Designing an antibody against PurS

The target is PurS, a subunit of bacterial phosphoribosylformylglycinamidine synthase: MKVRVHVQRRPGIADPEGSTTAQALRSLGFDGVQEVSIGRAIDVEVATDDAGSALDQVEAMCKQLLTNPVLEDFDLEVLA

The starting antibody Fv, numbered sequentially along each chain: VH: EVQLVESGGGLVQPGGSLRLSCAASGYTSSSPYMNWVRQAPGKGLEWMGWIDAYNGETIYADSVKGRFTFSLDTSKSTAYLQMNSLRAEDTAVYYCARSYGRSALHYWGQGTLVTVSS VL: DIQMTQSPSSLSASVGDRVTITCKASQNIYNRLAWYQQKPGKAPKALIYSASILQSGVPYRFSGSGSGTDFTLTISSLQPEDFATYYCQQYSSDPYTFGQGTKVEIK

Modelled complex:
């Protein structure tokens, strides 16, 4: 089973990469750019047919390794 | 399939106590975020807080802080809501809802009714 | 606390109609917005999270858009099973808060 982890910074945490990217885009003439937010997607394949088991295992992986709980949030998507 | 079943609702007098259970199935690990949400009859939804099974951390909404306590028994895949000093305004259907981290409420139980009246 | 305001409070529509429900947050919630469907006497069901990601098993006629403070749930072609109350919810800041709901009824 394949689970996608959507990782993004926690609300209120500075996103310097996003802010710098937005400024750079405006400098290139994309004046309508209001905000850039940069996150990542991590696709994890788990050897189970049970979505609940897959989600539980991947949540544990996020808490222990895949994300920084001080700076980041995550959410999970079961892929087909 | 993730399934949540609440139980323990019923009629209780003001000032009384009640413990709700939320039994999880479909292989819920020792690391769930379990949320509690209530809905007064004919009203909208009110988030009450969550418990993180990984570290026991809790957050409570102000409306229930100090009166309600969340707990987990991971060996039974069961979350508990201990309600003390109940008031008439606590009358509601109580739902447990699972999130994955600080995220949306992906799976909901069917709810259990708590009625607080004399 | 972040206030969530839905519009409209209710609407009547026919099967096959395109339905749009809006949700406005009192402050920036980024993309931390979910949509739930609730039928009478039933628990809410997750439809959309992170503003635009469809919950597994939800039909593709449901879609979400928006970021910051203004969000939209769209049902592209209303079906008989879609008559329900819809709630938005922010999970950007504690306490998580819901909109007051939008009831979708048969015309």
């Amino acid at each position: 089973m394949k689970v996608r982890v959507h990782v993004q910074r926690r609300p209120g945490i500075a996103d310097p990469e996003g802010s710098t990217t937005a400024q750079a885009l405006r400098s290139l003439g994309f004046d309508g750019v209001q905000e850039v937010s940069i996150g990542r997607a991590i696709d994890v394949e788990v050897a189970t047919d049970d979505a609940g088991s897959a989600l539980d295992q991947v949540e544990a992986m996020c808490k222990q390794l895949l994300t920084n709980p001080v700076l980041e949030d995550f959410d999970l998507e079961v892929l087909a | 399939e993730v399934q949540l079943v609440e139980s323990g609702g019923g009629l209780v007098q003001p000032g009384g106590s009640l413990r709700l259970s939320c039994a999880a199935s479909g292989y819920t690990s020792s690391s769930p975020y379990m949320n509690w949400v209530r809905q007064a009859p004919g009203k909208g939804l009110e988030w009450m807080g969550w418990i993180d099974a990984y570290n026991g951390e809790t957050i409570y909404a102000d409306s229930v802080k100090g009166r309600f306590t969340f707990s987990l028994d991971t060996s039974k895949s069961t979350a508990y809501l201990q309600m003390n000093s109940l008031r008439a305004e606590d009358t509601a259907v109580y739902y447990c809802a699972r999130s994955y981290g600080r995220s949306a409420l992906h799976y909901w139980g069917q709810g259990t009714l708590v009625t607080v009246s004399s | 606390d972040i206030q969530m305001t839905q519009s409209p409070s209710s609407l009547s529509a026919s099967v096959g109609d395109r339905v749009t429900i809006t949700c406005k947050a009192s402050q920036n919630i980024y993309n931390r917005l979910a949509w739930y469907q609730q039928k009478p006497g039933k628990a809410p069901k997750a439809l959309i999270y992170s503003a635009s990601i469809l919950q597994s098993g939800v039909p593709y006629r449901f879609s979400g858009s928006g970021s910051g403070t203004d969000f939209t749930l769209t049902i592209s072609s209303l079906q008989p099973e879609d008559f329900a109350t819809y709630y938005c919810q922010q999970y950007s800041s504690d306490p998580y808060t819901f909109g007051q709901g939008t009831k979708v009824e048969i015309k």

None of these antibodies was made or assayed, so every structure and binding effect here is a prediction.

The first mutant is heavy-chain Y54V + G101R with light-chain N31H. Y54 rests against target K63 and Q64, the G101 backbone hydrogen-bonds to target E59, and N31 hydrogen-bonds to target Q8. Predicted binding is sharply reduced, and the model cannot place the antibody reliably. Arginine may be too large for the glycine's spot, though any of the swaps could be responsible.

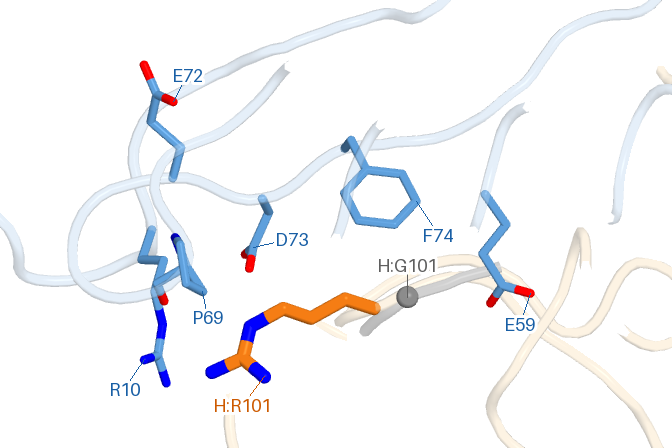
Heavy-chain G101R overlaid on the starting pose near target E59 and F74, with the old residue gray, the new one orange and the target blue. Dashes in these pictures mark polar contacts in a single prediction; the discussion ignores those that don't recur across predictions.

Next comes heavy-chain Y100F + H106R with light-chain N31R. Y100 lies against target L55, E59 and L76, H106 hydrogen-bonds to target D75, and N31 to target Q8. The calculation strongly favors this mutant, which becomes the current lead. F100 keeps the tyrosine's contacts and adds target D56, R106 bonds to the target L76 backbone, and R31 finds no lasting partner. Heavy-chain S103 now hydrogen-bonds to target D75. Phenylalanine plausibly suits the leucines, and added positive charge the acidic surface, but the credit cannot be divided.

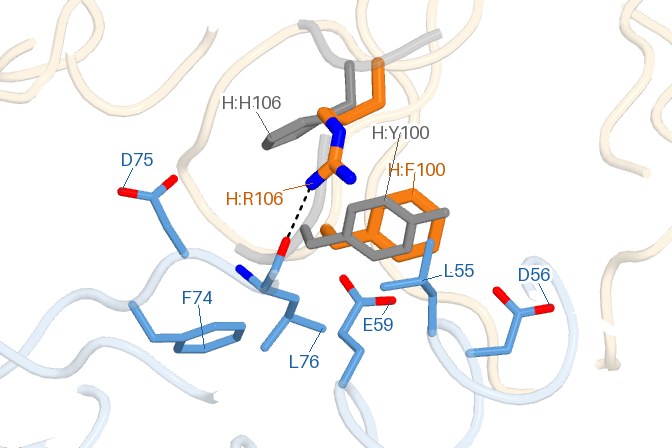
Heavy-chain Y100F + H106R beside target L55, D56, D75 and L76.

Heavy-chain P32V + S103R is paired with light-chain R32E. P32 grazes target E59, S103 bonds to target D75, and R32 forms salt bridges with target D73 and D75. The swaps are predicted to destabilize the complex severely, leaving no dependable structure. A glutamate facing those aspartates probably turns attraction into repulsion.

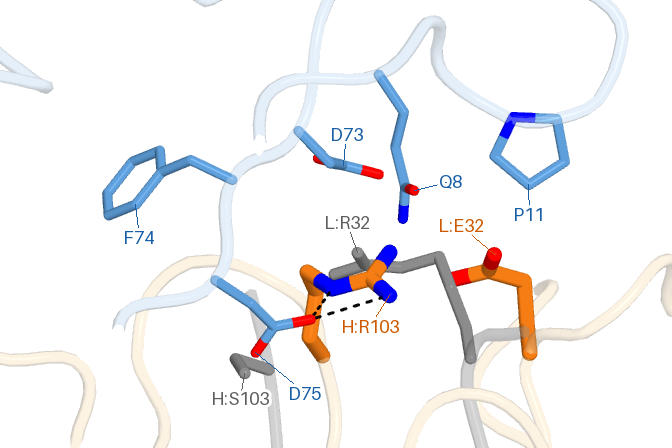
Heavy-chain S103R and light-chain R32E near target D73 and D75.

In heavy-chain Y27I + G101N with light-chain Y30W, Y27 only brushes target D56, G101 has its backbone bond to target E59, and Y30 leans on target P11. Predicted binding is reduced. I27 stays marginal, N101 gives up the bond and touches target F74, and W30 shifts to target E35 and S37. The new contacts apparently do not repay the lost ones.

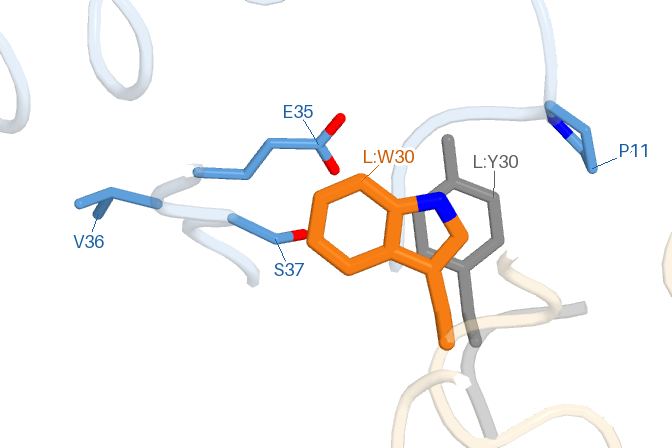
Light-chain Y30W among target P11, E35 and S37.

Heavy-chain G26L + S99E + F100W changes a glycine with no regular partner, a serine at the edge of target E59, and the ring on target L55 and L76. The calculation strongly disfavors it and settles on no clear arrangement. E99 may repel target E59, and tryptophan may overfill the ring's site.

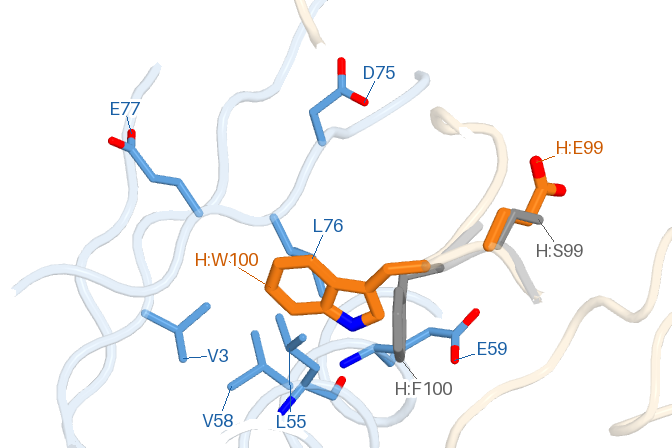
Heavy-chain F100W + S99E overlaid on the lead's pose near target L55, E59 and L76.

Heavy-chain Y27Q + R102K + A104S follows. Y27 and A104 skim target D56 and D75, respectively. R102 lies against target R10 despite their like charges, salt-bridges to target D73, and bonds to the backbone of target P69 and E72. The mutant is predicted to diminish binding. Q27 settles against target D56 and S104 has no steady contact, while K102 retains only the unfavorable closeness to target R10. Lysine likely cannot reproduce the spread of bonds made by arginine's broad, flat tip.

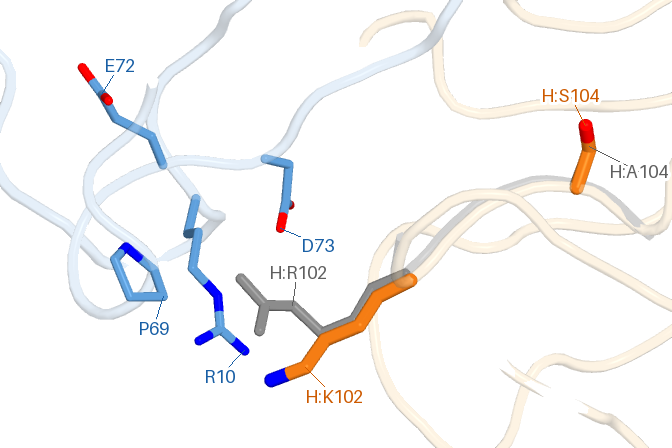
Heavy-chain R102K + A104S near target R10, P69, E72 and D73.

With heavy-chain Y27F + R106H + Y107F, the tyrosines just reach target D56 and L55, respectively, and R106 bonds to the target L76 backbone. Predicted binding falls steeply. F27 remains peripheral, F107 presses on target L55, and H106 returns to target D75. Heavy-chain G101 loses its bond to target E59, and F100 its contact with target D56. Giving up arginine may matter, though these modest shifts hardly explain so large a drop.

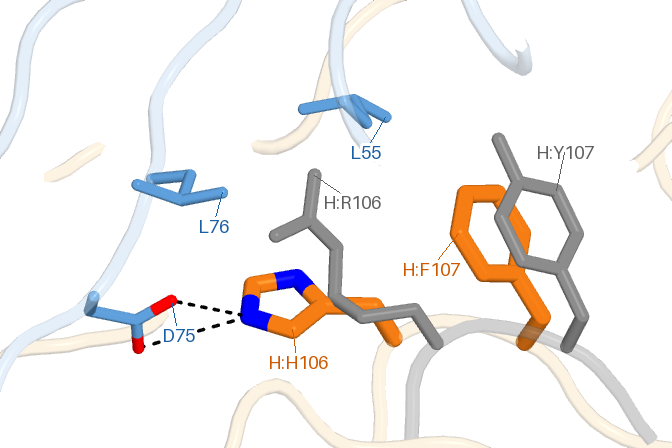
Heavy-chain R106H + Y107F beside target L55, D75 and L76.

Heavy-chain Y54N + R102S + Y107L replaces the ring on target K63 and Q64, the arginine bridging to target D73, and the tyrosine near target L55. It is predicted to diminish binding greatly, and its placement is uncertain. Serine is presumably too short to make the arginine's bonds.

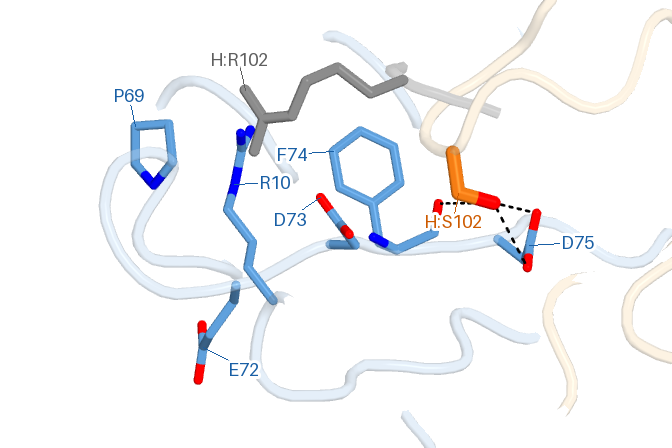
Heavy-chain R102S near target R10, E72 and D73.

Heavy-chain F100E comes with light-chain Y49N + Y91R. F100 covers target L55 and L76, Y49 bonds to the target L76 backbone, and Y91 to target D75. The set is heavily disfavored by the calculation, with no trustworthy structure. Glutamate would put a negative charge against the leucines and close to target D56 and E59, a likely mismatch.

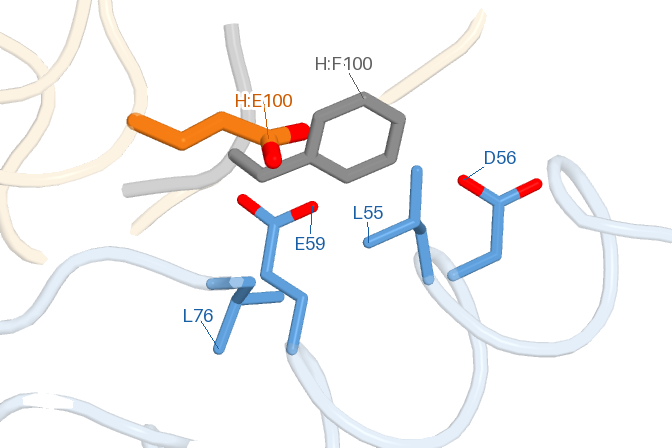
Heavy-chain F100E among target L55, D56, E59 and L76.

In heavy-chain N55R + F100P with light-chain S50R, N55 has no stable target contact, F100 sits on the target's leucines, and S50 grazes target D75. Predicted binding is greatly reduced and the docking is unresolved. Proline may both vacate the ring's site and distort the loop, and extra arginines do not rescue the mutant.

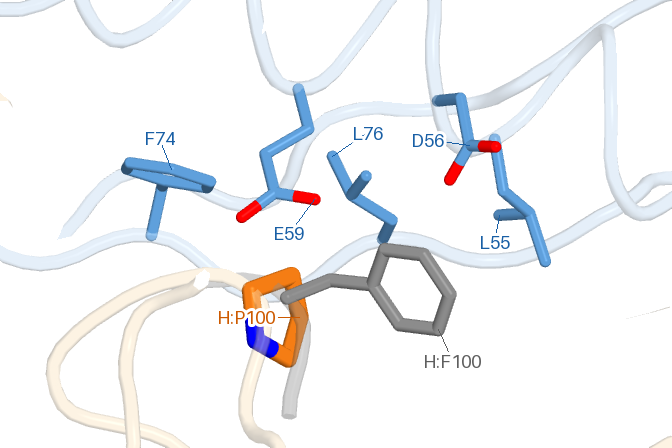
Heavy-chain F100P near target L55, E59 and L76.

Next is heavy-chain G26Y + Y54S with light-chain Y49F. G26 holds nothing on the target, Y54 rests on target K63 and Q64, and the framework residue Y49 bonds to the target L76 backbone. This mutant is predicted to boost binding and becomes the current lead. Y26 lies on target G52 and hydrogen-bonds to target D56 and the S53 backbone. S54 bonds to target K63, and F49 spreads over target D75, L76 and E77. The new grip on the target's helix and the broader contact with its strand could both contribute.

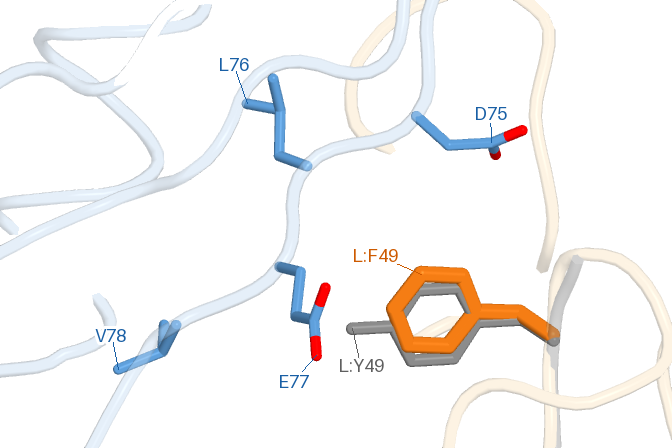
Light-chain Y49F beside target D75, L76 and E77.

Heavy-chain S54Y with light-chain R31N + F49Y restores starting residues. S54 bonds to target K63, R31 has no fixed partner, and F49 covers target D75 to E77. The calculation disfavors the change. The restored residues regain their bonds and contacts with target K63, Q64, Q8 and L76, but light-chain R32 turns toward target Q8 and R9 and loses its salt bridge to target D75, which may be part of the cost. Since heavy-chain Y26 is still present, it is not the lead's only asset.

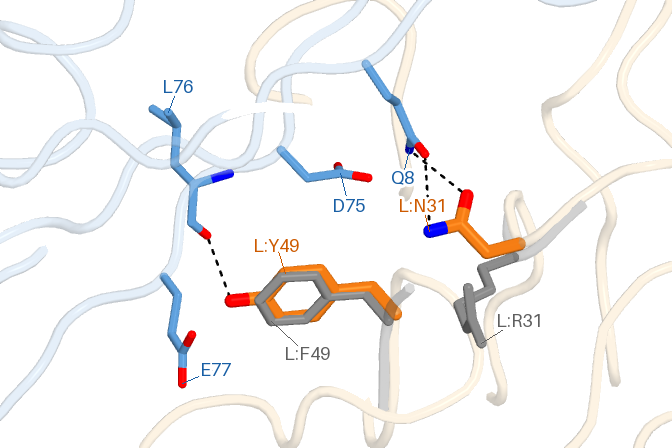
Light-chain F49Y + R31N near target Q8, D75 and L76.

Heavy-chain S30M + S54L + S103Y alters serines that brush target A60, bond to target K63 and bond to target D75, respectively. The complex is predicted to be strongly destabilized, with no reliable geometry. Leucine cannot hydrogen-bond through its side chain, and tyrosine may crowd target D75.

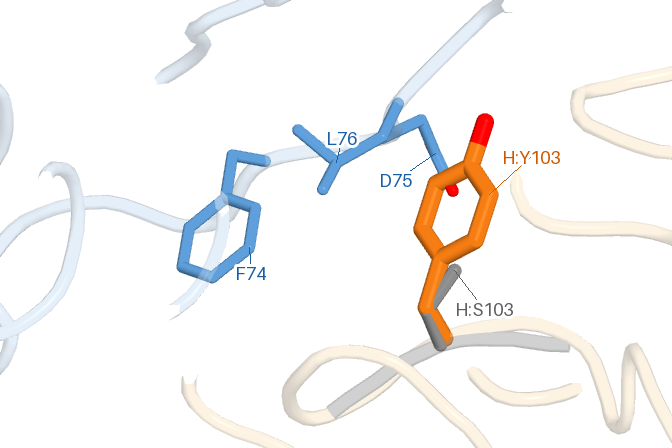
Heavy-chain S103Y overlaid on the lead's pose near target F74, D75 and L76.

In heavy-chain S99V + F100M + R106F, S99 borders target E59, F100 lies on target L55 and L76, and R106 bonds to the target L76 backbone. Predicted binding drops sharply, and no convincing complex emerges. Methionine is greasy but lacks a flat ring, and F106 offers neither charge nor a side-chain hydrogen bond, so either could hurt.

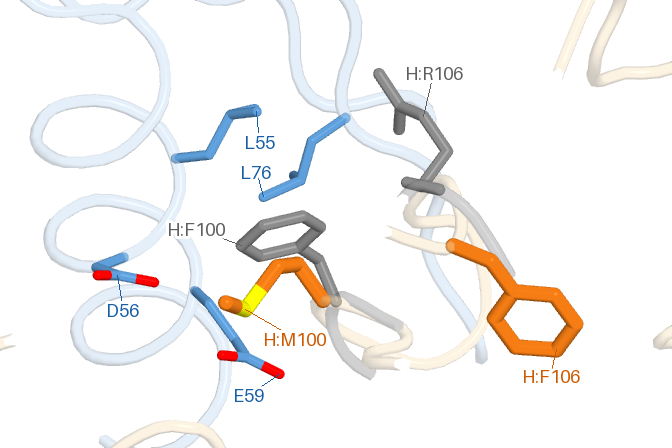
Heavy-chain F100M + R106F overlaid on the lead's pose near target L55, E59 and L76.

Heavy-chain R98N + R102Y + R106L replaces the arginines that engage target D56, D73 and the L76 backbone, respectively. The calculation strongly disfavors it and leaves the binding mode in doubt. Stripping so much positive charge from a loop facing an acidic surface is the probable cause.

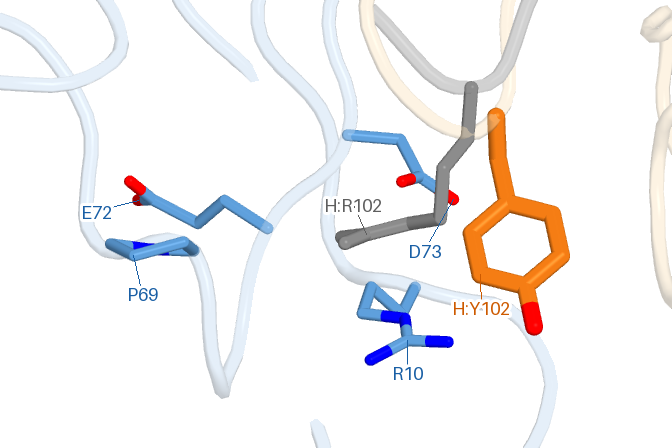
Heavy-chain R102Y overlaid on the lead's pose near target R10, E72 and D73.

With heavy-chain T28R + D52Y + Y107G, T28 touches target D56, D52 salt-bridges to target K63, and Y107 skims target L55. The swaps are predicted to diminish binding drastically, and the antibody cannot be positioned with confidence. Losing the lysine's charge partner is one plausible reason.

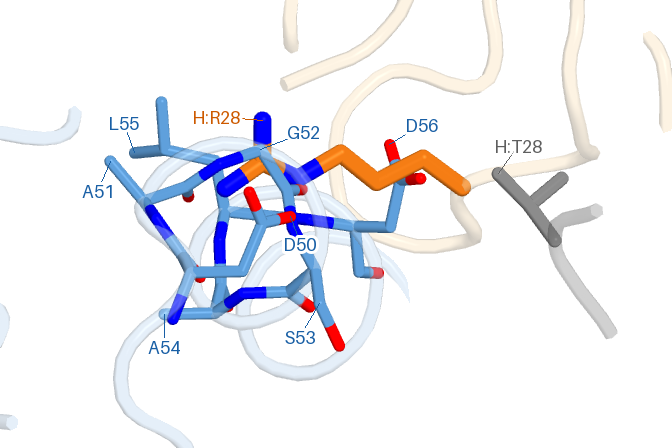
Heavy-chain T28R overlaid on the lead's pose near target S53 and D56.

Heavy-chain S54F + R102K + S103R changes the residues bonded to target K63, D73 and D75, respectively. Predicted binding is much reduced, again without a credible structure. Lysine fell short of arginine's bonds earlier, and R103 may be too bulky despite its complementary charge.

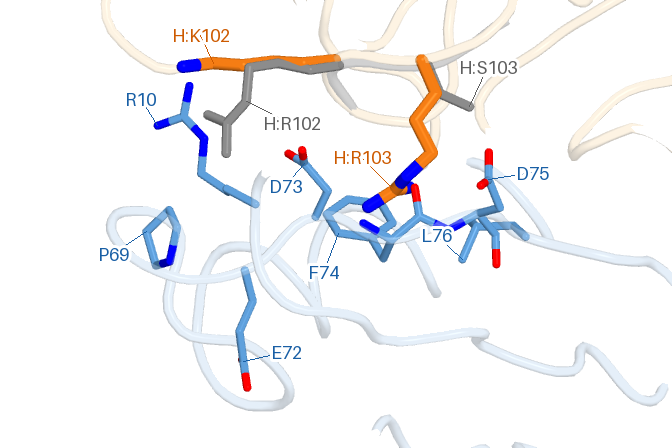
Heavy-chain R102K + S103R overlaid on the lead's pose near target R10, D73 and D75.

In heavy-chain Y26T + S54Y + R106K, Y26 holds target G52, S53 and D56, S54 bonds to target K63, and R106 to the target L76 backbone. The mutant is predicted to destabilize the complex. K106 preserves its bond, Y54 touches target K63 without bonding, and T26 loses hold of the helix. Threonine is probably too short to stand in for tyrosine.

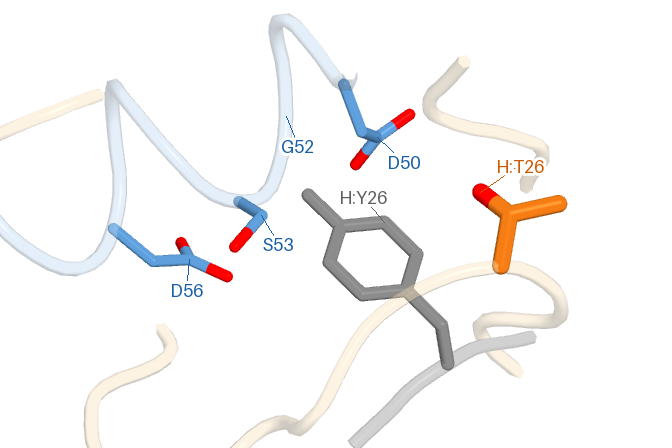
Heavy-chain Y26T near target G52, S53 and D56.

The best design is therefore the current lead, carrying heavy-chain G26Y + Y54S + Y100F + H106R and light-chain N31R + Y49F. Its interface is modelled with confidence, and its predicted binding is greatly improved over the start.

Its sequence is: VH: EVQLVESGGGLVQPGGSLRLSCAASYYTSSSPYMNWVRQAPGKGLEWMGWIDASNGETIYADSVKGRFTFSLDTSKSTAYLQMNSLRAEDTAVYYCARSFGRSALRYWGQGTLVTVSS VL: DIQMTQSPSSLSASVGDRVTITCKASQNIYRRLAWYQQKPGKAPKALIFSASILQSGVPYRFSGSGSGTDFTLTISSLQPEDFATYYCQQYSSDPYTFGQGTKVEIK

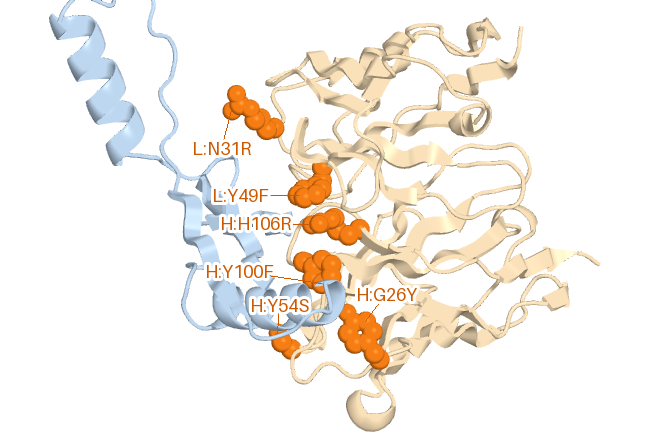
The final complex, with the target pale blue, the antibody pale orange and the changed side chains as orange spheres.

Although no swap was tried alone, the predictions favor a consistent pattern: positive charge and hydrogen-bond donors against the target's acidic helix and strand, with aromatic rings among them. Heavy-chain R98 pairs with target D56, heavy-chain R102 and light-chain R32 with target D73, and heavy-chain R106 bonds to the target L76 backbone. Target D75 takes light-chain R32 and the hydroxyls of heavy-chain S103 and light-chain Y91. The favored rings are heavy-chain F100 on target L55 and L76, heavy-chain Y26 on the helix, and light-chain F49 along the strand. Target K63 calls for the acidic D52 and small polar S54 of the heavy chain.

The predictions argue against acids facing the target's acidic patches, larger side chains at heavy-chain 101 and 103, replacing heavy-chain R102 even with lysine, and a non-aromatic or oversized residue at heavy-chain 100. Positive charge seems to pay only where the side chain has room to fit.